A tyrosine just beyond the end of a β-strand marks the binding site on this bacterial Archease domain-containing protein, offering a partner both an aromatic ring and backbone groups for hydrogen bonding. A helix lies on one side of the strand and a pair of aspartates on the other. The changes in binding described here, like the structures, were predicted and never measured.

Target sequence: MKFQYFPHTADIRMKVEGSSFMEIMVAGILGMANILKEDICNSEDSFEIKSNIVLKATDQTCLLIDFLSEVLSHSYLEKSIYCKVNFIKLTATDIIADIYGKKTIGFDEEIKAVTYHEAEVVKTNGNTWETFIIFDI

Starting minibinder: MRIRERILIDSDGHEYRLILEGGEDSPYQFLKLYRDGKPLMVFVVNKDNVDESLEDLKEMVYRHLGIVLSPSFLERIKEIIEEFR

The two are predicted to dock like this:
């Protein structure tokens, strides 16, 4: 009698919505943080870890994915989760930002990839901005 | 933060660009994968288990994009990851 588990990948399809491109960028950060550790950004405690991000991309969709990927990179490197962003510059193609977070002991869920596929930043009727973002766990 | 870039052509005739980024004290590296100038994904490599990471990459690229990365191409990616120490 025996049983065996095999490795399995899964994805999380997250939709972000907001009244501006900036708002969906913030929603993306918060949604990603919540995957890494549930409710970590609901605390009102200080965010002692700060990092600076400078990015350029060819369009708003690539800029969003590149930004989330860069924040994720800082999370792995600094063993931290980022919950707040201050945009010094934000255009359709450029970001200069400070991100703020806190140290953590591990993640509840590790993110293996962020894909460009199926992401498309659009402005819908009624001036709502939205996109899907796919994370592989 | 260290960065390495490589351009490879797979047996399917497509050009792939790999941008690897990693820190000195972390087993994690970030691989940005392009195909024919288009970005496909940003993938997390765990250097403590590169073979498992590459199997995940193969599966995710197929599942999301329908692209089959050849075994020899995956081996070349492995060599690039292992050089980036």
């Amino acid at each position: 009698m025996k049983f065996q588990y095999f490795p399995h990948t899964a994805d999380i399809r997250m939709k972000v919505e907001g009244s501006s491109f900036m708002e969906i960028m913030v929603a993306g950060i918060l949604g990603m943080a919540n995957i890494l550790k549930e409710d970590i950004c609901n605390s009102e405690d200080s965010f002692e870890i700060k990092s600076n991000i400078v990015l350029k991309a060819t369009d708003q969709t690539c800029l969003l994915i590149d930004f989330l990927s860069e924040v994720l990179s800082h999370s792995y490197l600094e063993k931290s989760i980022y919950c707040k962003v201050n945009f010094i510059k934000l255009t359709a193609t450029d970001i200069i930002a400070d991100i703020y977070g806190k140290k953590t002991i591990g993640f509840d869920e590790e993110i293996k990839a962020v894909t460009y596929h199926e992401a498309e930043v659009v402005k819908t009727n009624g001036n709502t901005w939205e996109t899907f973002i796919i994370f592989d766990i | 933060m260290r960065i390495r870039e490589r351009i490879l052509i797979d047996s399917d005739g497509h050009e792939y660009r790999l941008i690897l980024e990693g820190g000195e004290d972390s087993p994690y590296q970030f691989l940005k994968l392009y195909r024919d100038g288009k970005p496909l994904m940003v993938f997390v490599v765990n250097k403590d288990n590169v073979d498992e990471s590459l199997e995940d990459l193969k599966e995710m690229v197929y599942r999301h994009l329908g692209i089959v990365l050849s075994p020899s191409f995956l081996e070349r990616i492995k060599e690039i990851i292992e050089e980036f120490r």

The binder's fourth strand paired with the target backbone at Lys112, Val114 and that tyrosine, Tyr116. Its third strand faced the target helix, while its first helix reached the target's Thr9, Asp11, His117 and Asp136. Each variant was compared with the parent sequence, the best design up to that point.

The prediction for Pro39Gly+Leu40Val+Asp56Ile was a large loss of binding. Glycine gave up most of the proline's contact with target Tyr116, and Ile56 could not keep the aspartate's salt bridge to target Lys112. Val40 preserved the backbone pairing. Lost contact and a more flexible strand may both have contributed.

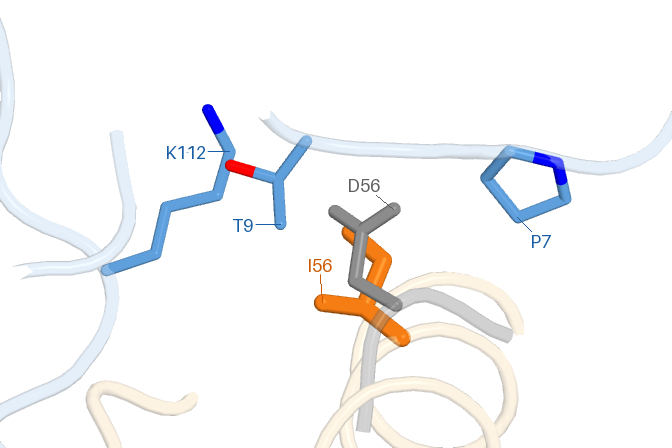
Asp56Ile near target Pro7, Thr9 and Lys112, with the old side chain gray, the new one orange and target residues blue. Here and below, any dashes link polar atoms that lie close in one sampled model; the discussion ignores those that don't recur across predictions.

After Glu21Ile+Asp56Glu+Leu65Met, the binder was expected to bind much as before, and the parent was retained. Glu56 kept the salt bridge to target Lys112. Ile21 removed a negative charge near target Glu70, while Met65 only grazed target His117, so a benefit and a cost may have cancelled.

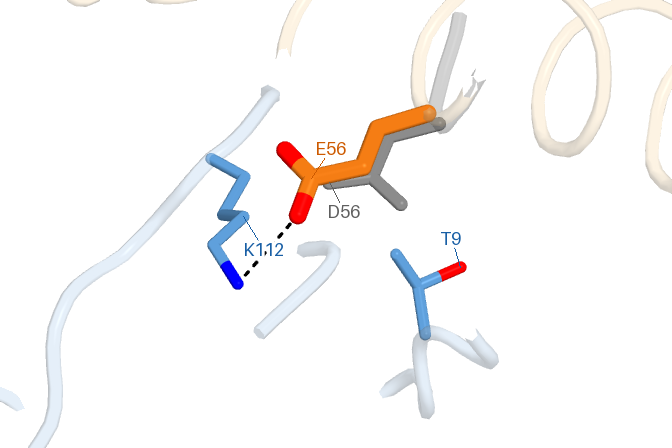
Asp56Glu beside target Thr9 and Lys112.

For the Phe30Met+Phe43Tyr variant, the predicted strength of binding shrank. Phe30, on the third strand, had rested against Leu72, Ser73 and Tyr76 of the target helix; methionine kept the first two but lost the aromatic neighbor. Tyr43's closer contact with target Lys112 apparently did not compensate.

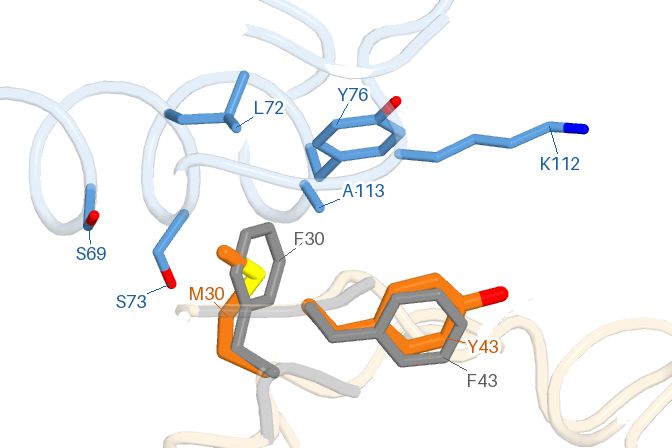
Phe30Met and Phe43Tyr with target Leu72, Ser73, Tyr76, Lys112 and Ala113.

Adding Leu40Ile+Glu59Gln made little difference to modelled binding, and neither was kept. Position 40 bonded to target Tyr116 through its backbone, which isoleucine did equally well. Gln59 lost the glutamate's hydrogen bond to target Thr9, suggesting that this bond was dispensable.

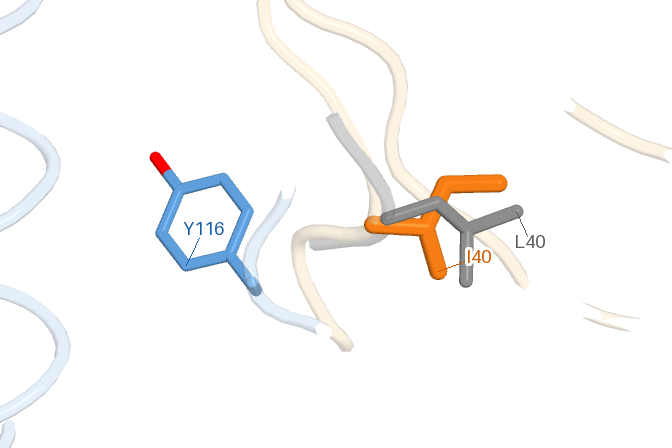
Leu40Ile beside target Tyr116.

The computed result for Met60Ala+Leu65Tyr+Ser70Thr was a gain, and this variant became the parent sequence. Where Leu65 had simply leaned on target His117, tyrosine also hydrogen-bonded to the backbone of target Tyr116 and His117. Ala60 still met target Asp136 but withdrew from Ala113, and the binder's Thr70 made no lasting contact. A ring bearing a polar group plausibly suited this target loop, although its contribution was not isolated.

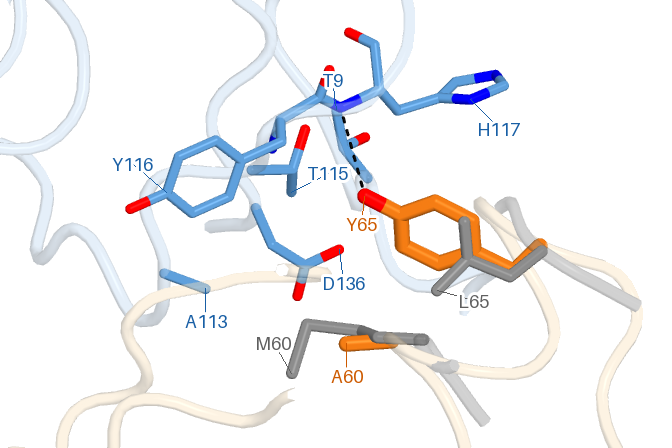
Met60Ala and Leu65Tyr with target Ala113, Tyr116, His117 and Asp136.

After Ser26Val+Tyr65Trp, the binder was predicted to bind more loosely. Tryptophan lay against target Tyr116 and His117 but lost the tyrosine's hydrogen bonds to their backbone. Val26, in a binder loop, gained contact with target Leu77. Extra nonpolar surface seemed a poor exchange for those bonds.

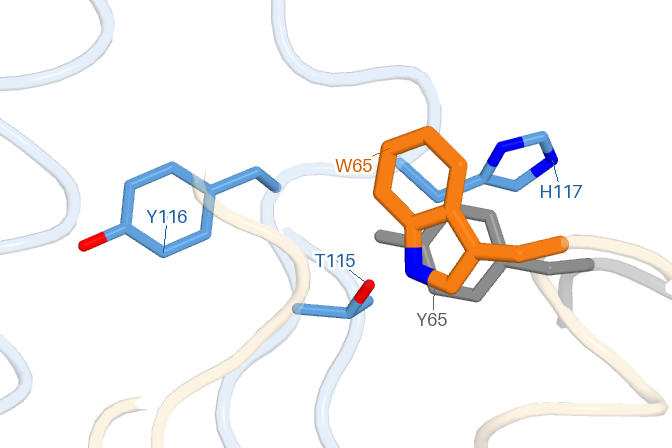
Tyr65Trp near target Thr115, Tyr116 and His117.

For Leu40Tyr+Phe43Gln, computed binding weakened. Tyr40 kept the backbone bond to target Tyr116 and added nothing with its ring. Gln43 traded the phenylalanine's packing against target Lys112 and Ala113 for a hydrogen bond to the Lys112 backbone, perhaps too little to repay placing an amide in the interface.

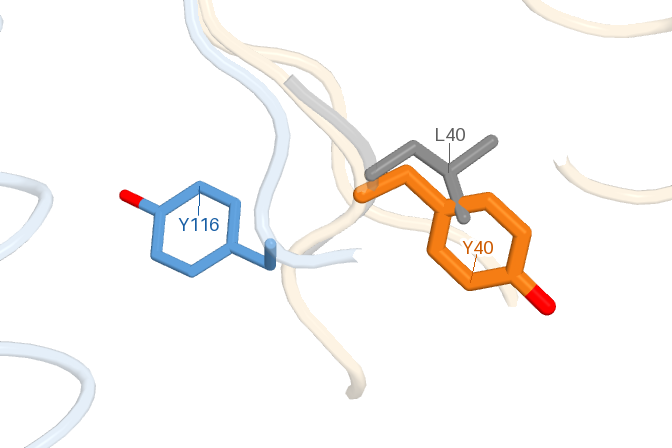
Leu40Tyr beside target Tyr116.

Introducing Phe30Tyr+Pro39Trp+Val44Tyr left expected binding about level, so the parent stood. Tyr44 extended the valine's reach to target Leu72 and Ser73 and hydrogen-bonded to the backbone of Ser69. Tyr30, however, lost the phenylalanine's close fit to that helix, as though one ring had displaced the other. Trp39 maintained contact with target Tyr116.

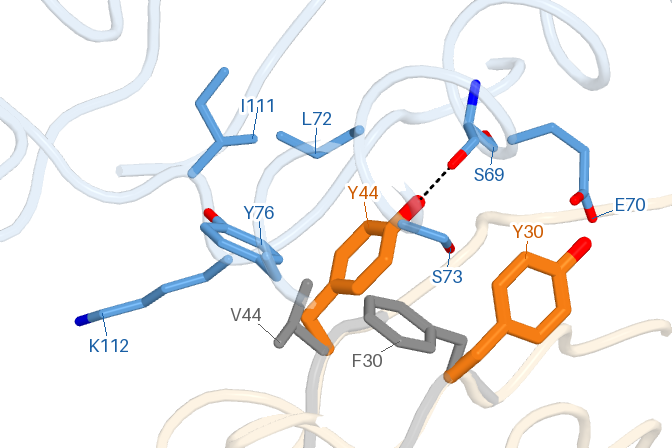
Val44Tyr and Phe30Tyr with target Ser69, Leu72, Ser73, Tyr76 and Lys112.

The forecast for Phe30Ile+His64Phe was a loss. Phe64 touched more of the target, including Ile134, but could not reproduce the histidine's hydrogen bond to Asp136, leaving a nonpolar ring between two carboxylates. Ile30 lost target Tyr76, and the binder's Lys32 parted from target Asp66 and Tyr116. Any of these could have mattered.

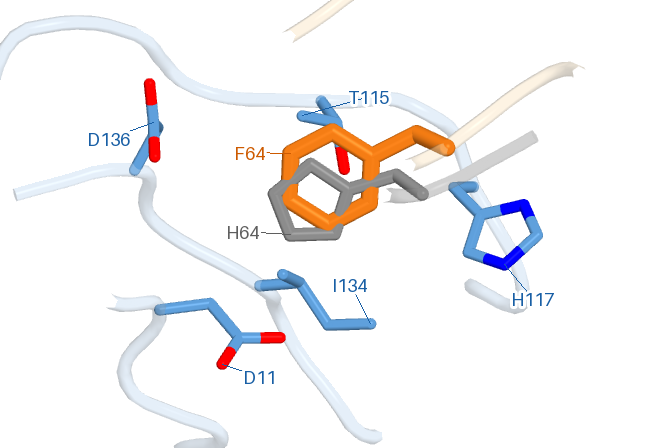
His64Phe among target Asp11, Thr115, His117, Ile134 and Asp136.

With Pro39Tyr+Phe43Tyr+Arg63Lys, the modelled binder bound far more loosely. Lys63 paired with target Asp11 and bonded to the Thr9 backbone, but gave up the arginine's salt bridge to Asp136. Tyr39 reached into the target helix and hydrogen-bonded to Asp66, while the binder's Lys32 lost its hold on target Tyr116. Tyr43 packed much like phenylalanine. These exchanges did not readily explain so large a loss.

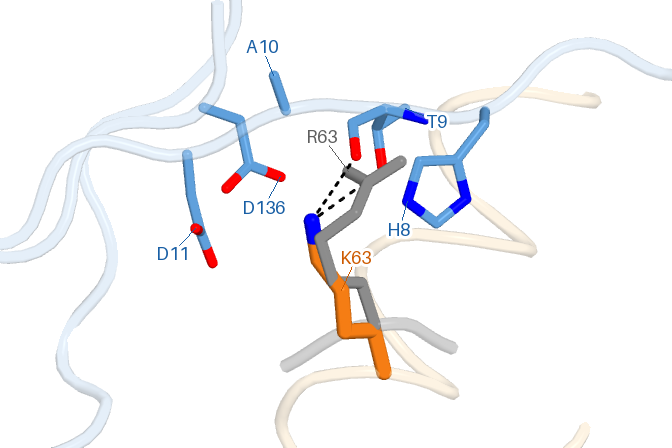
Arg63Lys near target Thr9, Ala10, Asp11 and Asp136.

For the Ser26Glu+Lys32Glu variant, predicted binding declined. Lys32 had formed a salt bridge with target Asp66 and both hydrogen-bonded to and lain against Tyr116. Glutamate did none of this, and charge reversal near an aspartate was the likeliest cause, though Glu26 also brought an acid against the target's hydrophobic Leu77.

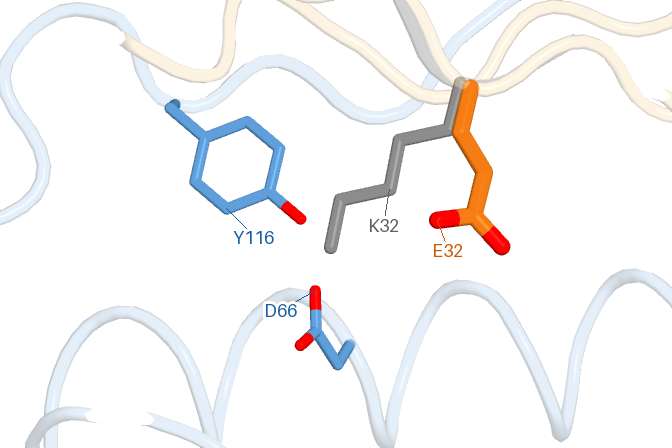
Lys32Glu with target Asp66 and Tyr116.

Adding Met1Arg+Phe43Leu was expected to tighten binding, and both mutations passed into the new parent sequence. The N-terminal methionine had touched only target Leu77. Arginine kept that contact, formed a salt bridge with Glu70, and hydrogen-bonded to Ser73 and His74, matching both the polar and nonpolar parts of the target helix. Leu43 drew back from target Lys112 and Ala113, making the arginine the more plausible source of the gain.

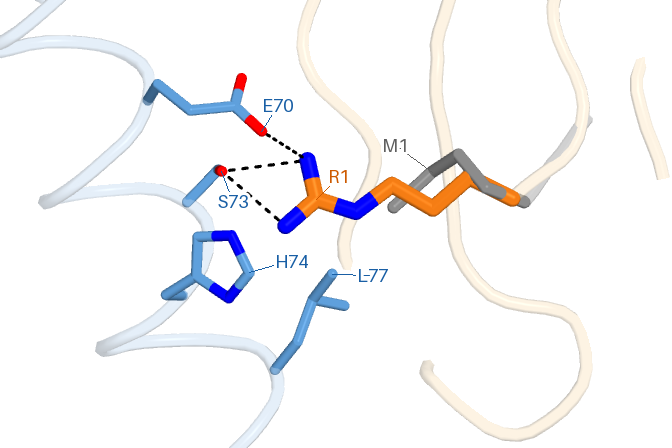
Met1Arg with target Glu70, Ser73, His74 and Leu77.

The prediction for Tyr28Phe+Ala60Asn+Tyr65Ile was a steep loss. Ile65 lost the tyrosine's hydrogen bond to the target His117 backbone and most of its contact with that residue, again suggesting that the tyrosine mattered. Phe28 still rested on target Tyr76, and Asn60 added a hydrogen bond to target Asp136 without rescuing the variant.

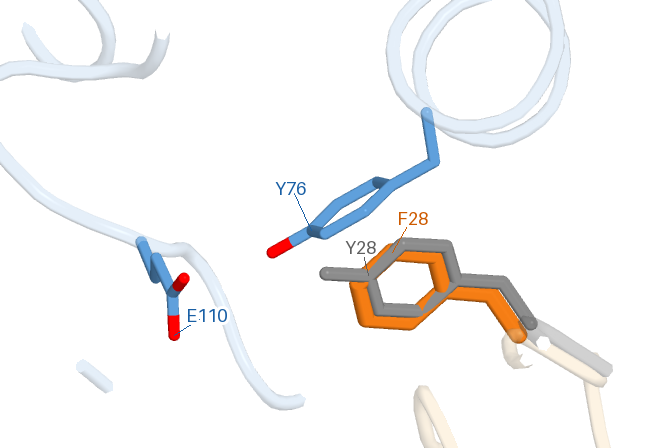
Tyr28Phe near target Tyr76 and Glu110.

After Arg1Leu+Ala60His, the binder was expected to hold much more weakly. Leucine abandoned the arginine's polar bonds to target Glu70, Ser73 and His74 and scarcely reached Leu77. His60 gained contact with target Thr9 and a hydrogen bond to Asp136. The lost arginine network offered the simplest explanation, although a cost from the bulkier histidine could not be excluded.

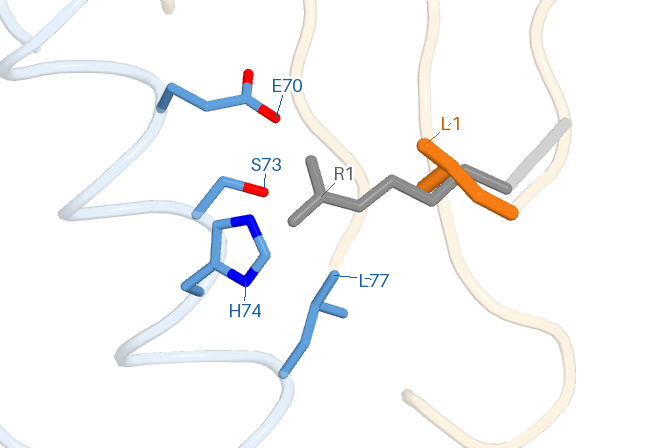
Arg1Leu beside target Glu70, Ser73, His74 and Leu77.

For Phe30Leu+Ala60Ser+His64Phe, the computed strength of binding fell sharply. Leu30 shifted toward target Ser69 and away from Tyr76 and Leu77. Phe64 lost the histidine's hydrogen bonds to target Asp136 and the His117 backbone. Ser60 supplied its own bond to Asp136, which apparently could not offset the other changes.

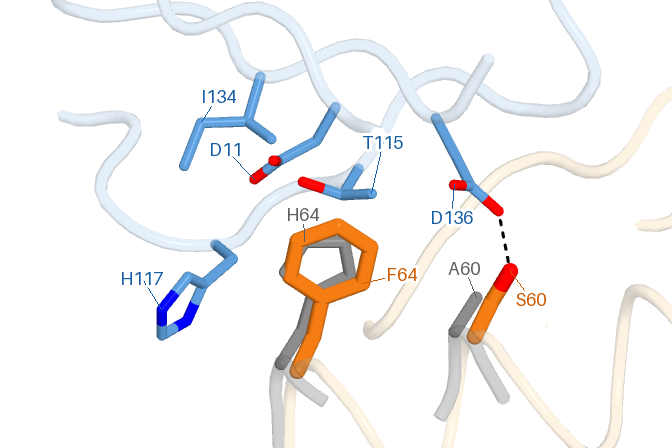
His64Phe and Ala60Ser with target Asp11, Thr115, His117, Ile134 and Asp136.

Adding Asp56Asn+Glu59Asp left modelled binding essentially unchanged, and the parent was kept. In this parent Asp56 touched target Lys112 without a salt bridge, and asparagine did the same. The shorter Asp59 lost the hydrogen bond to target Thr9, once more at no evident cost.

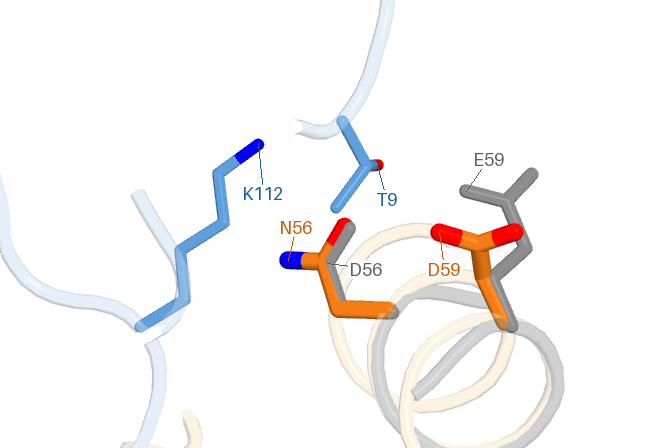
Asp56Asn and Glu59Asp near target Thr9 and Lys112.

The computed outcome for Met41Ala+Glu52Pro was a loss. Met41, on the pairing strand, had covered target Thr115, which alanine only brushed. Glu52 had made little contact, but proline may have disturbed the binder's first helix. The binder's Phe30 also lost target Tyr76 and Leu77, and its Lys32 lost the salt bridge to target Asp66.

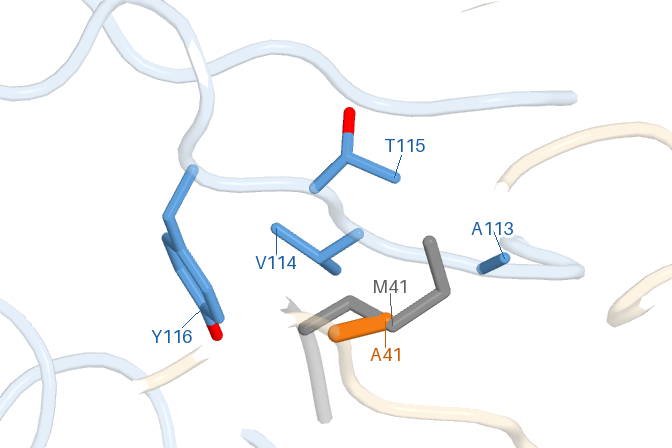
Met41Ala opposite target Ala113, Val114, Thr115 and Tyr116.

The best design overall carried Met1Arg+Phe43Leu+Met60Ala+Leu65Tyr+Ser70Thr. It was predicted to bind far better than the starting minibinder, with a confidently modelled interface.

Final sequence: RRIRERILIDSDGHEYRLILEGGEDSPYQFLKLYRDGKPLMVLVVNKDNVDESLEDLKEAVYRHYGIVLTPSFLERIKEIIEEFR

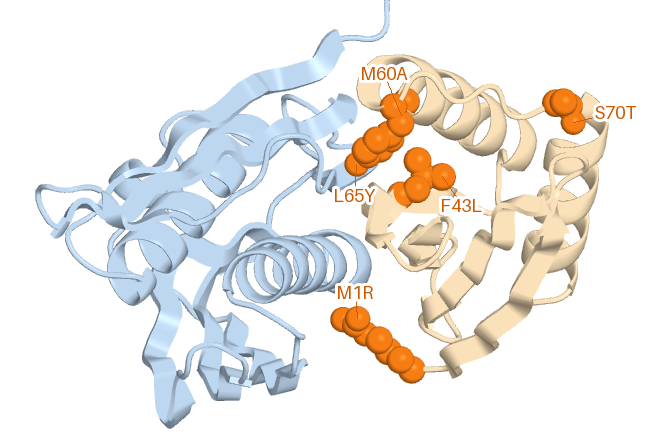
The final complex, with the target pale blue, the binder pale orange and side chains that differ from the start as orange spheres.

Because mutations came in groups, the preferences of individual positions remained inferences. The predictions favored a binder strand pairing through the backbone of positions 40, 42 and 44, with Met41 covering target Thr115. Along the target helix, they favored arginine at binder position 1 for Glu70, Ser73 and His74, phenylalanine at 30 for Tyr76 and Leu77, and lysine at 32 for Asp66 and the nearby Tyr116. On the other flank, they favored binder Arg63 and His64 facing target Asp11 and Asp136, a small alanine at 60, and a tyrosine at 65 able to bond to the target backbone at His117. Conservative changes at binder positions 40, 56 and 59 were tolerated.

The predictions disfavored an acid at binder position 32, aliphatic replacements at 30, and swapping the polar side chains at 1, 64 or 65 for more hydrophobic ones. Extra hydrogen bonds from position 60 to target Asp136 appeared only in variants expected to bind much more weakly, so a new contact was not in itself a sign of improvement.